# Side-chain replacements in a minibinder against thioredoxin

The target is thioredoxin from Candidatus Onthovivens merdipullorum, a member of a family of small disulfide-reducing proteins. The binder is an 86-residue helical miniprotein.

Target sequence: MLLHLEKGQNFKDLIKNGVVLVDFFATWCGPCKMLSPELEKLAEKRTDINVLKVDIDEFEEIAAEYNIRVVPTLILFKDGANLSVSTGFKPLPSLEKFVDTAF

Starting binder sequence: GEEEEEQRKIEEVLRQVKRKAKEDPEFLRKLLSYLESGDYEAALALLRKNGIDVSGVFPPEKKPSKKLIFKFYTQLYDLVEFLANQ

Predicted complex (target, then binder):
Amino acid sequence: MLLHLEKGQNFKDLIKNGVVLVDFFATWCGPCKMLSPELEKLAEKRTDINVLKVDIDEFEEIAAEYNIRVVPTLILFKDGANLSVSTGFKPLPSLEKFVDTAF
Amino acid sequence: GEEEEEQRKIEEVLRQVKRKAKEDPEFLRKLLSYLESGDYEAALALLRKNGIDVSGVFPPEKKPSKKLIFKFYTQLYDLVEFLANQ
């Protein structure tokens, strides 16, 4: 399932259970726009994960907490623990490899 | 406009990085390593240590905007990754 973080939602609650792939993105970011359809394909194909998209301009405090300074940045969480970080664009096969490391 | 001026400042730094990276593979390797690990203070220090003038993006008297910082490091990472994979 793919969700966008909305004002009023608790980020920590959304990542605390299961495998969550977080995409830190910005609307002015070309590679982020290329990554979005690949993440949608991943979320459709993989029912064992959730994808959470976080706009770094809207959620500056969360971006600062995770020291995000490059977009796109992917962080893979397992039960609230930061497992791995990937910067830059990834096509679907690379995204699958990345999330498989949580299993 | 302001966006074009910011882009020119970023490109000036990137030009210097590209020149140094072509002549010093160890500089390129270290810079990529810092950027991949998110050690942006070390990355910036490495640029300064190697004579790269970053004052257009990081002026000594004022703090750059968060948006400028994001654009800078994102473009720096893209350049450095590209050069490292040639």
């Amino acid at each position: 399932m793919l969700l966008h973080l909305e004002k009023g939602q608790n980020f920590k609650d959304l990542i605390k259970n299961g495998v969550v792939l977080v995409d830190f993105f910005a609307t002015w970011c070309g590679p982020c726009k290329m990554l979005s359809p690949e993440l949608e394909k991943l979320a459709e194909k993989r029912t064992d994960i959730n994808v959470l998209k976080v706009d770094i301009d809207e959620f500056e405090e969360i971006a600062a907490e995770y020291n995000i300074r490059v977009v796109p940045t992917l962080i893979l969480f397992k039960d609230g623990a930061n497992l791995s970080v990937s910067t830059g664009f990834k096509p679907l096969p690379s995204l699958e490899k990345f999330v498989d490391t949580a299993f | 406009g302001e966006e074009e001026e910011e882009q020119r400042k970023i490109e000036e730094v990137l030009r210097q990085v590209k020149r140094k990276a072509k002549e010093d593979p160890e500089f390129l390797r270290k810079l990529l390593s810092y950027l991949e690990s998110g050690d942006y203070e070390a990355a910036l220090a490495l640029l300064r240590k190697n004579g790269i003038d970053v004052s257009g993006v990081f002026p000594p008297e004022k703090k750059p905007s968060k948006k400028l910082i994001f654009k800078f490091y994102t473009q720096l990472y893209d350049l450095v990754e590209f050069l490292a994979n040639q």

The target site runs from Trp28 across Ile56 and the Ile68–Val71 loop to Thr87. The starting binder meets it mainly with helix 4, joined by Tyr40 of helix 3.

All structures are modelled, and every outcome is a computed assessment of the interface, not a measurement. Each mutant is compared with the parent sequence, meaning the best design at that point.

## F70T

The F70T mutant is predicted to strengthen binding greatly. Binder Phe70, in helix 4, lies against target Trp28, Ile56, Ile68, Arg69 and Val71, whereas threonine keeps only Trp28, Ile56 and Arg69. A gain despite lost contacts suggests that the ring is too bulky and that a compact side chain lets the helix sit better. This mutant becomes the parent sequence.

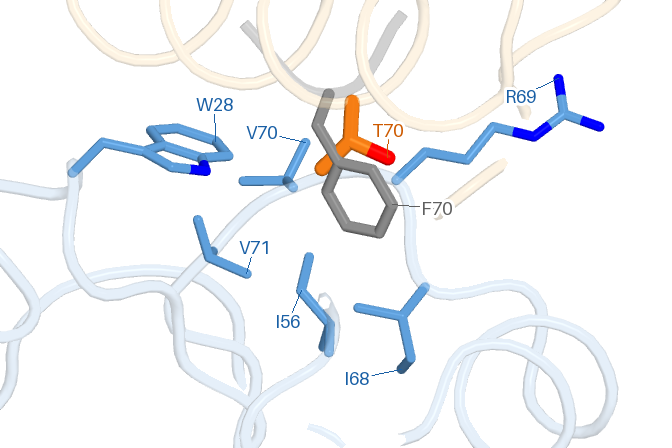
F70T beside target Trp28, Ile56 and Ile68–Val71, with the old side chain gray, the new one orange and target residues blue. Each close-up shows one of several predicted models, with close polar atoms joined by dashes; the description keeps to bonds found in a majority of the models.

## Y40F

Y40F ranks far worse. Binder Tyr40 rests on target Asn67, Arg69 and Val70, but with phenylalanine the model cannot place the binder reliably. Only the hydroxyl is removed, so a polar group on the ring may matter, although the parent's contacts show no hydrogen bond to account for it. Tyr40 stays.

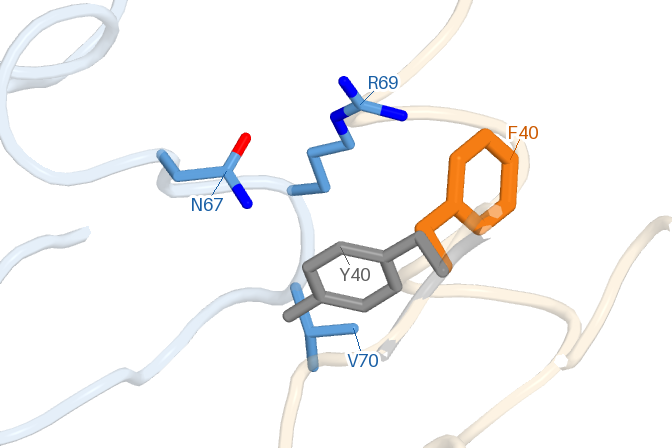
Y40F laid onto the parent's pose, with target Asn67, Arg69 and Val70.

## T70R

Predicted affinity is much lower with T70R. The binder's new arginine gives up target Ile56, touches Trp28, Ile68 and Arg69, forms a salt bridge with Glu60 and hydrogen-bonds to the Ile68 backbone. Binder Lys66 also pairs with Glu60. These polar gains apparently cannot offset a large side chain at position 70, and threonine is retained.

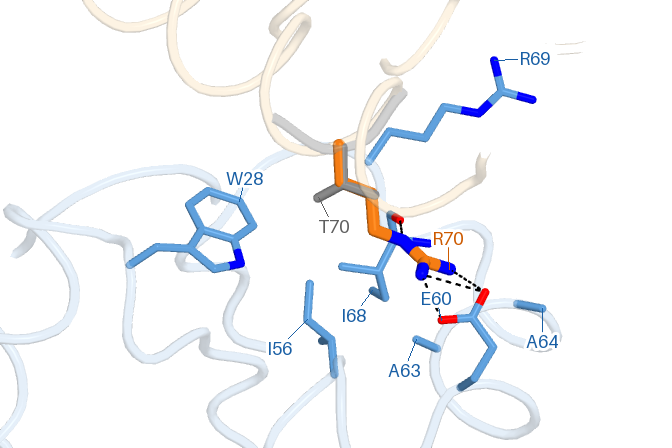
T70R among target residues including Trp28, Ile56, Glu60, Ile68 and Arg69.

## K63E and I69V

Together, K63E and I69V are predicted to be neutral. Binder loop position 63 has no lasting contact with the target under either charge. In helix 4, shortening Ile69 to valine leaves only a glancing contact with target Arg69, at no evident cost. Neither replacement is kept.

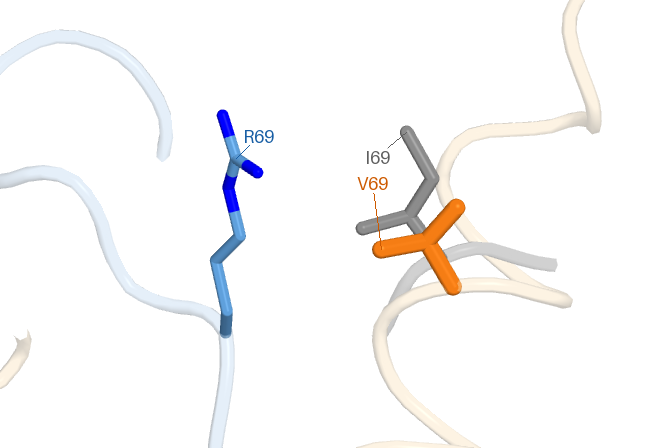
I69V next to target Arg69.

## S55T

S55T ranks about level with the parent sequence. Neither serine nor threonine at this binder loop position engages the target consistently, so the added methyl group probably has nothing to act on. Ser55 remains.

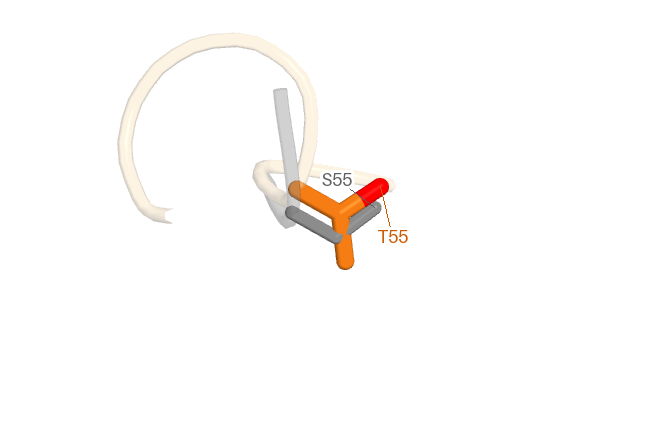
S55T, with no target residue near enough to be drawn.

## A42K and T70R

Combining A42K with T70R is expected to hurt binding severely. Binder position 42, in helix 3, makes no sustained target contact as alanine or lysine. Arg70 again trades target Ile56 for polar bonds to Glu60 and the Ile68 backbone. T70R alone carries a large penalty, so it suffices to explain this one. Both are discarded.

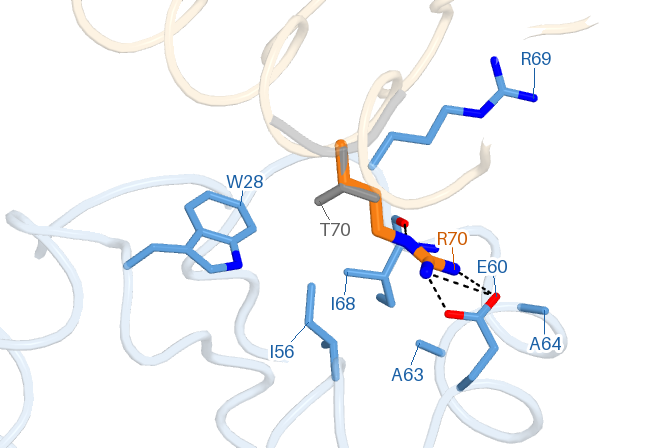
T70R in the double mutant, near target Trp28, Ile56, Glu60, Ile68 and Arg69.

## I69M and T74V

The mutant carrying I69M and T74V is predicted to weaken binding sharply. In the parent sequence, binder Ile69 touches target Arg69, while Thr74 contacts Trp28 and Val71 and hydrogen-bonds to the Val71 backbone. The mutant has no dependable docked structure. Valine matches threonine in shape but lacks the hydroxyl, making the lost bond a plausible cause, though methionine may contribute. The pair is dropped.

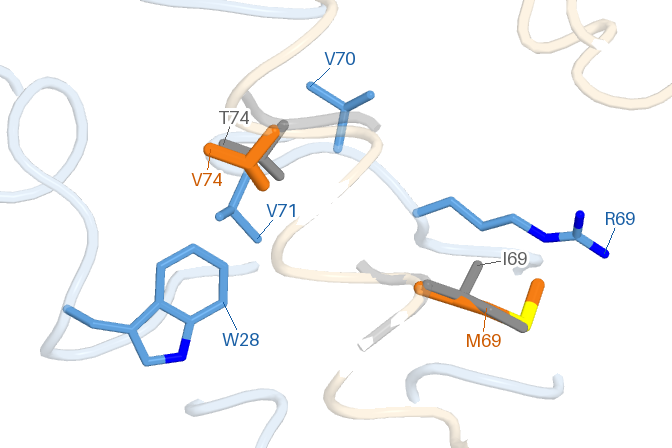
T74V and I69M laid onto the parent's pose, with target Trp28, Arg69, Val70 and Val71.

## K67A and Y73R

K67A with Y73R ranks much worse. Binder Lys67 only grazes target Trp28 and Asp57, whereas Tyr73 lies against Arg69. The mutant's placement is uncertain. Exchanging an aromatic ring for a positive charge beside the target's arginine could be repulsive, but the two replacements are not separated. Neither is adopted.

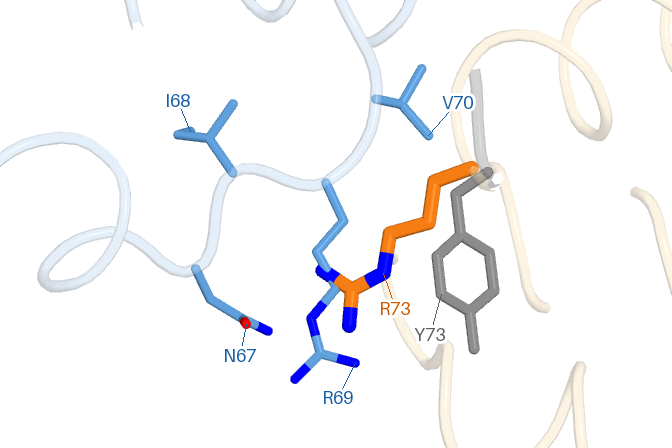
Y73R laid onto the parent's pose, with target Asn67–Val70.

## E36S and Y40N

The E36S and Y40N pair is predicted to be strongly deleterious. Binder Glu36, in helix 2, just brushes target Thr87, and Tyr40 covers Asn67, Arg69 and Val70. The model finds no convincing arrangement for the mutant. Asparagine is polar but may be too short to cover that surface, although an effect of E36S cannot be excluded. The parent sequence stands.

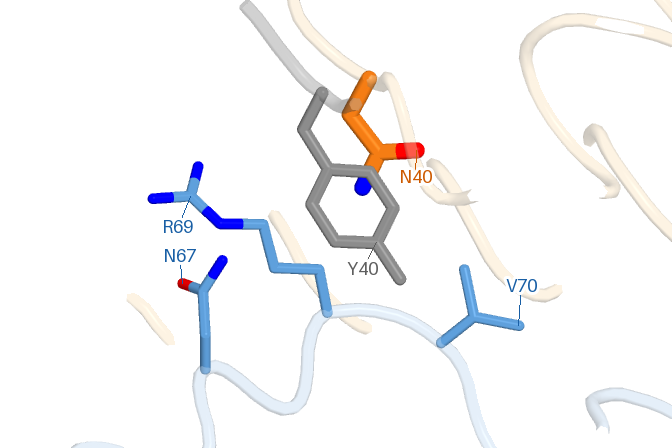
Y40N with target Asn67, Arg69 and Val70.

## I69V

On its own, I69V leaves predicted affinity essentially unchanged. The binder's valine scarcely reaches target Arg69, suggesting that the extra carbon of isoleucine adds little. Ile69 is kept.

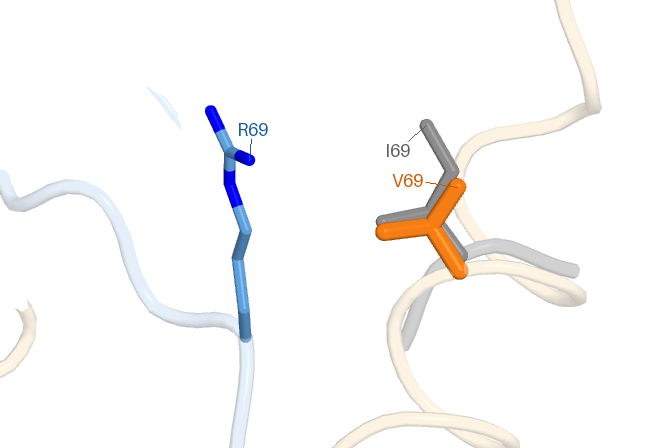
I69V alongside target Arg69.

## Y77I

Y77I is expected to hurt binding greatly. Binder Tyr77, in helix 4, spans target Val70, Thr87 and Gly88 and hydrogen-bonds to the Thr87 backbone. With isoleucine, no trustworthy binding geometry emerges. This branched aliphatic side chain has neither the reach nor the hydroxyl of tyrosine, which probably explains the loss. Tyr77 stays.

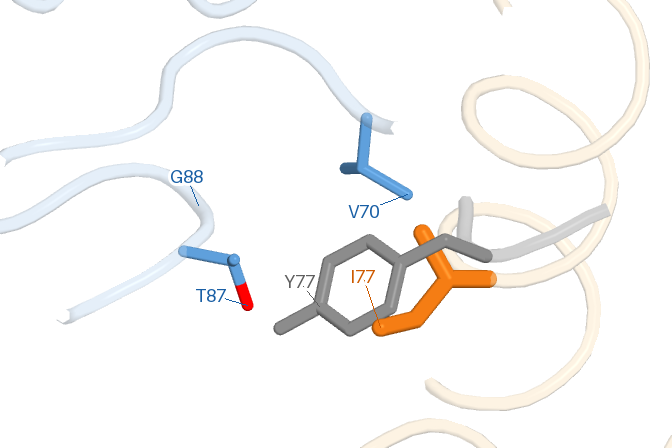
Y77I with target Val70, Thr87 and Gly88.

## S33N and K66F

Predicted affinity is much higher with S33N and K66F. Binder position 33, in helix 2, has no regular target contact before or after. In helix 4, Lys66 merely skims target Glu60 and Ala64, whereas phenylalanine settles against Ile56, Glu60 and Ala63. Burial of this partly nonpolar patch is the likelier explanation, but neither replacement is tested alone. Both enter the new parent sequence.

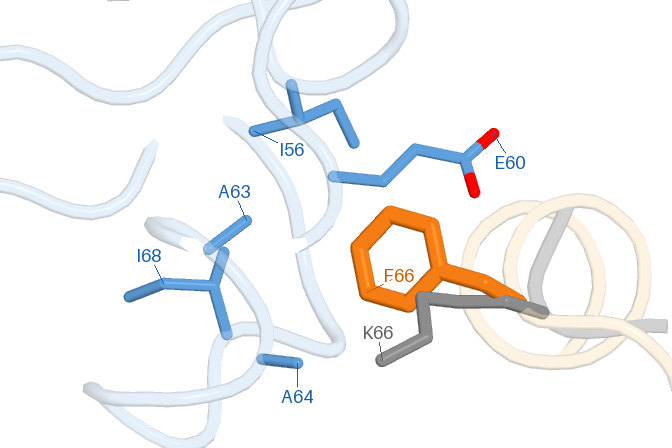
K66F with target Ile56, Glu60, Ala63, Ala64 and Ile68.

## I69V

In the updated parent sequence, I69V is predicted to be neutral. The binder's contact with target Arg69 again becomes marginal, so tolerance of the shorter side chain carries over to this background. The replacement is not retained.

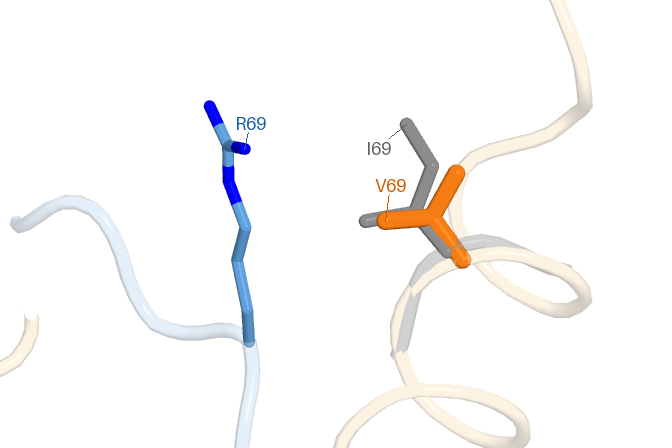
I69V in the updated background, beside target Arg69.

## D78E

The D78E mutant ranks about the same as the parent sequence. Binder Asp78, in helix 4, hardly reaches target Pro31, while the longer glutamate rests on it. A charged side chain against proline probably buries too little nonpolar surface to matter. Asp78 remains.

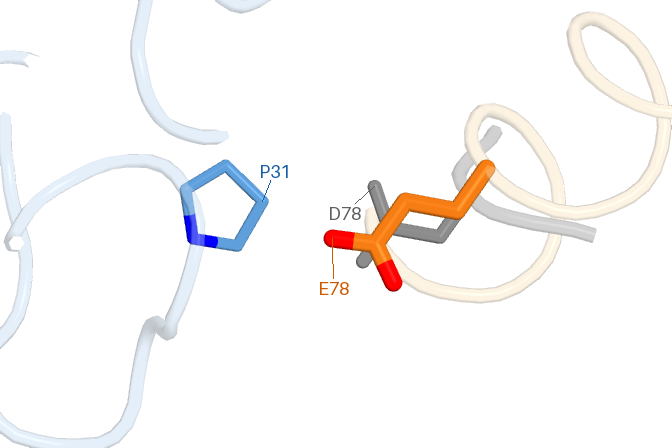
D78E next to target Pro31.

## E36N and K71Y

E36N with K71Y is expected neither to help nor to hurt. Binder position 36 keeps the backbone hydrogen bond to target Thr87 seen in the current parent sequence. At binder position 71, tyrosine lies on target Trp28 as lysine does, so an aromatic partner offers no evident advantage in this pairing. Neither is carried forward.

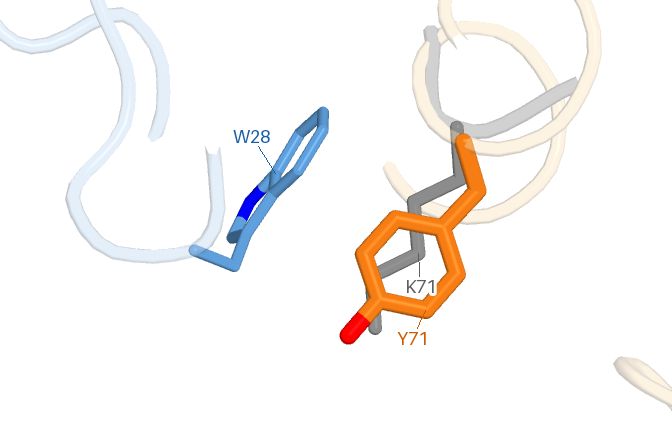
K71Y against target Trp28.

## Y40W and Y77A

The Y40W and Y77A mutant is predicted to weaken binding. Binder Trp40 keeps target Arg69 and Val70 and hydrogen-bonds to Asn67, including its backbone, consistent with a preference for a ring bearing a polar group. Ala77 touches only target Val70, losing Gly88 and the bond to Thr87. The salt bridge from binder Glu41 to target Arg69 also disappears. The share of each replacement is unresolved, and both are set aside.

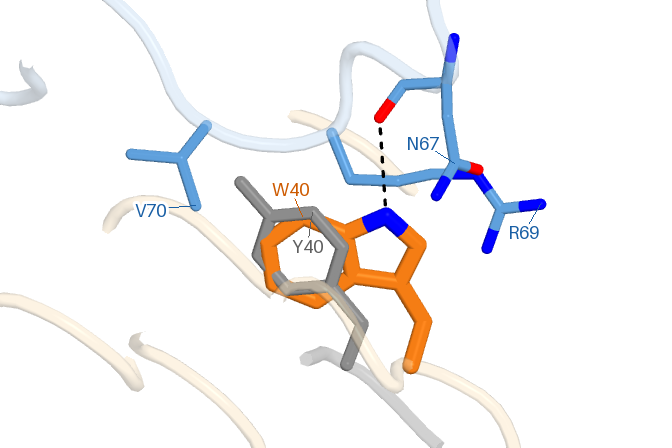
Y40W with target Asn67, Arg69 and Val70.

## Y77S

Y77S ranks worse. Binder Ser77 retains only target Val70, its hydroxyl apparently too close to the helix to reach Thr87, and the Glu41 salt bridge to target Arg69 is again lost. These losses mirror the preceding mutant, suggesting that shrinking position 77 could explain that outcome too. Tyrosine is retained.

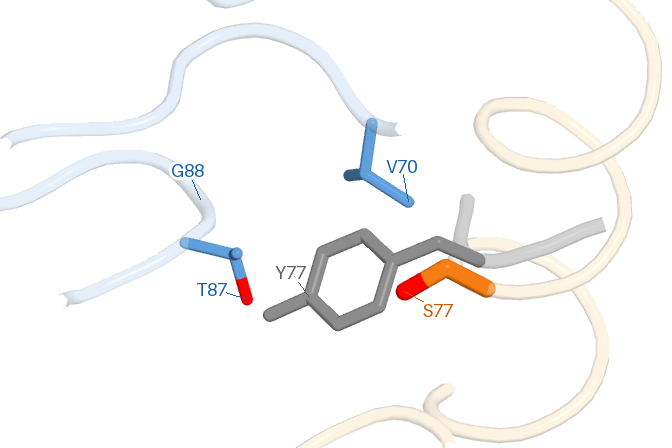
Y77S with target Val70, Thr87 and Gly88.

## Final design and target preferences

The best design carries S33N, K66F and F70T. It ranks far better than the start, and its interface is modelled with confidence.

Final binder sequence: GEEEEEQRKIEEVLRQVKRKAKEDPEFLRKLLNYLESGDYEAALALLRKNGIDVSGVFPPEKKPSFKLITKFYTQLYDLVEFLANQ

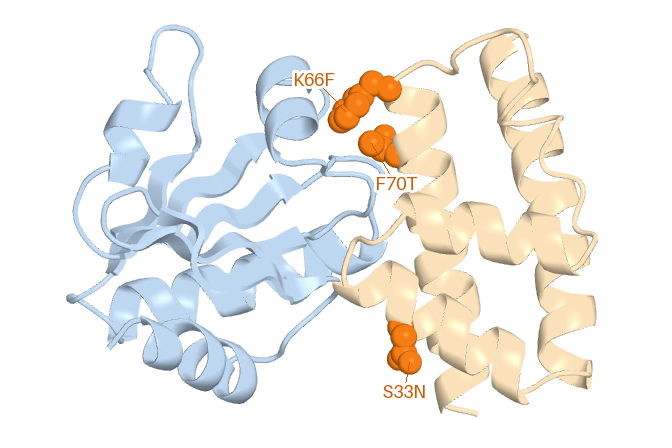
The final complex, with the target pale blue, the binder pale orange and side chains that differ from the start as orange spheres.

The predictions favor a binder that surrounds target Arg69 and Val70 with aromatic side chains and hydrogen-bonds to the nearby backbone. Binder Tyr40 covers Asn67, Arg69 and Val70, and Tyr77 reaches the Thr87 backbone. Position 70 is best kept compact, as threonine, against target Ile56 and Arg69.

On evidence from paired replacements only, the predictions also favor binder Phe66 over the Ile56–Ala63 patch, Tyr73 against Arg69, and the Thr74 hydroxyl at the Val71 backbone. Binder Glu41 supplies a salt bridge to Arg69 but is not itself varied. The replacements tried at binder positions 55, 63, 71 and 78, like valine at 69, make little predicted difference.

The predictions disfavor removing the Tyr40 hydroxyl, exchanging Tyr77 for a small or aliphatic residue, and placing phenylalanine or arginine at position 70, even though both touch more of the target.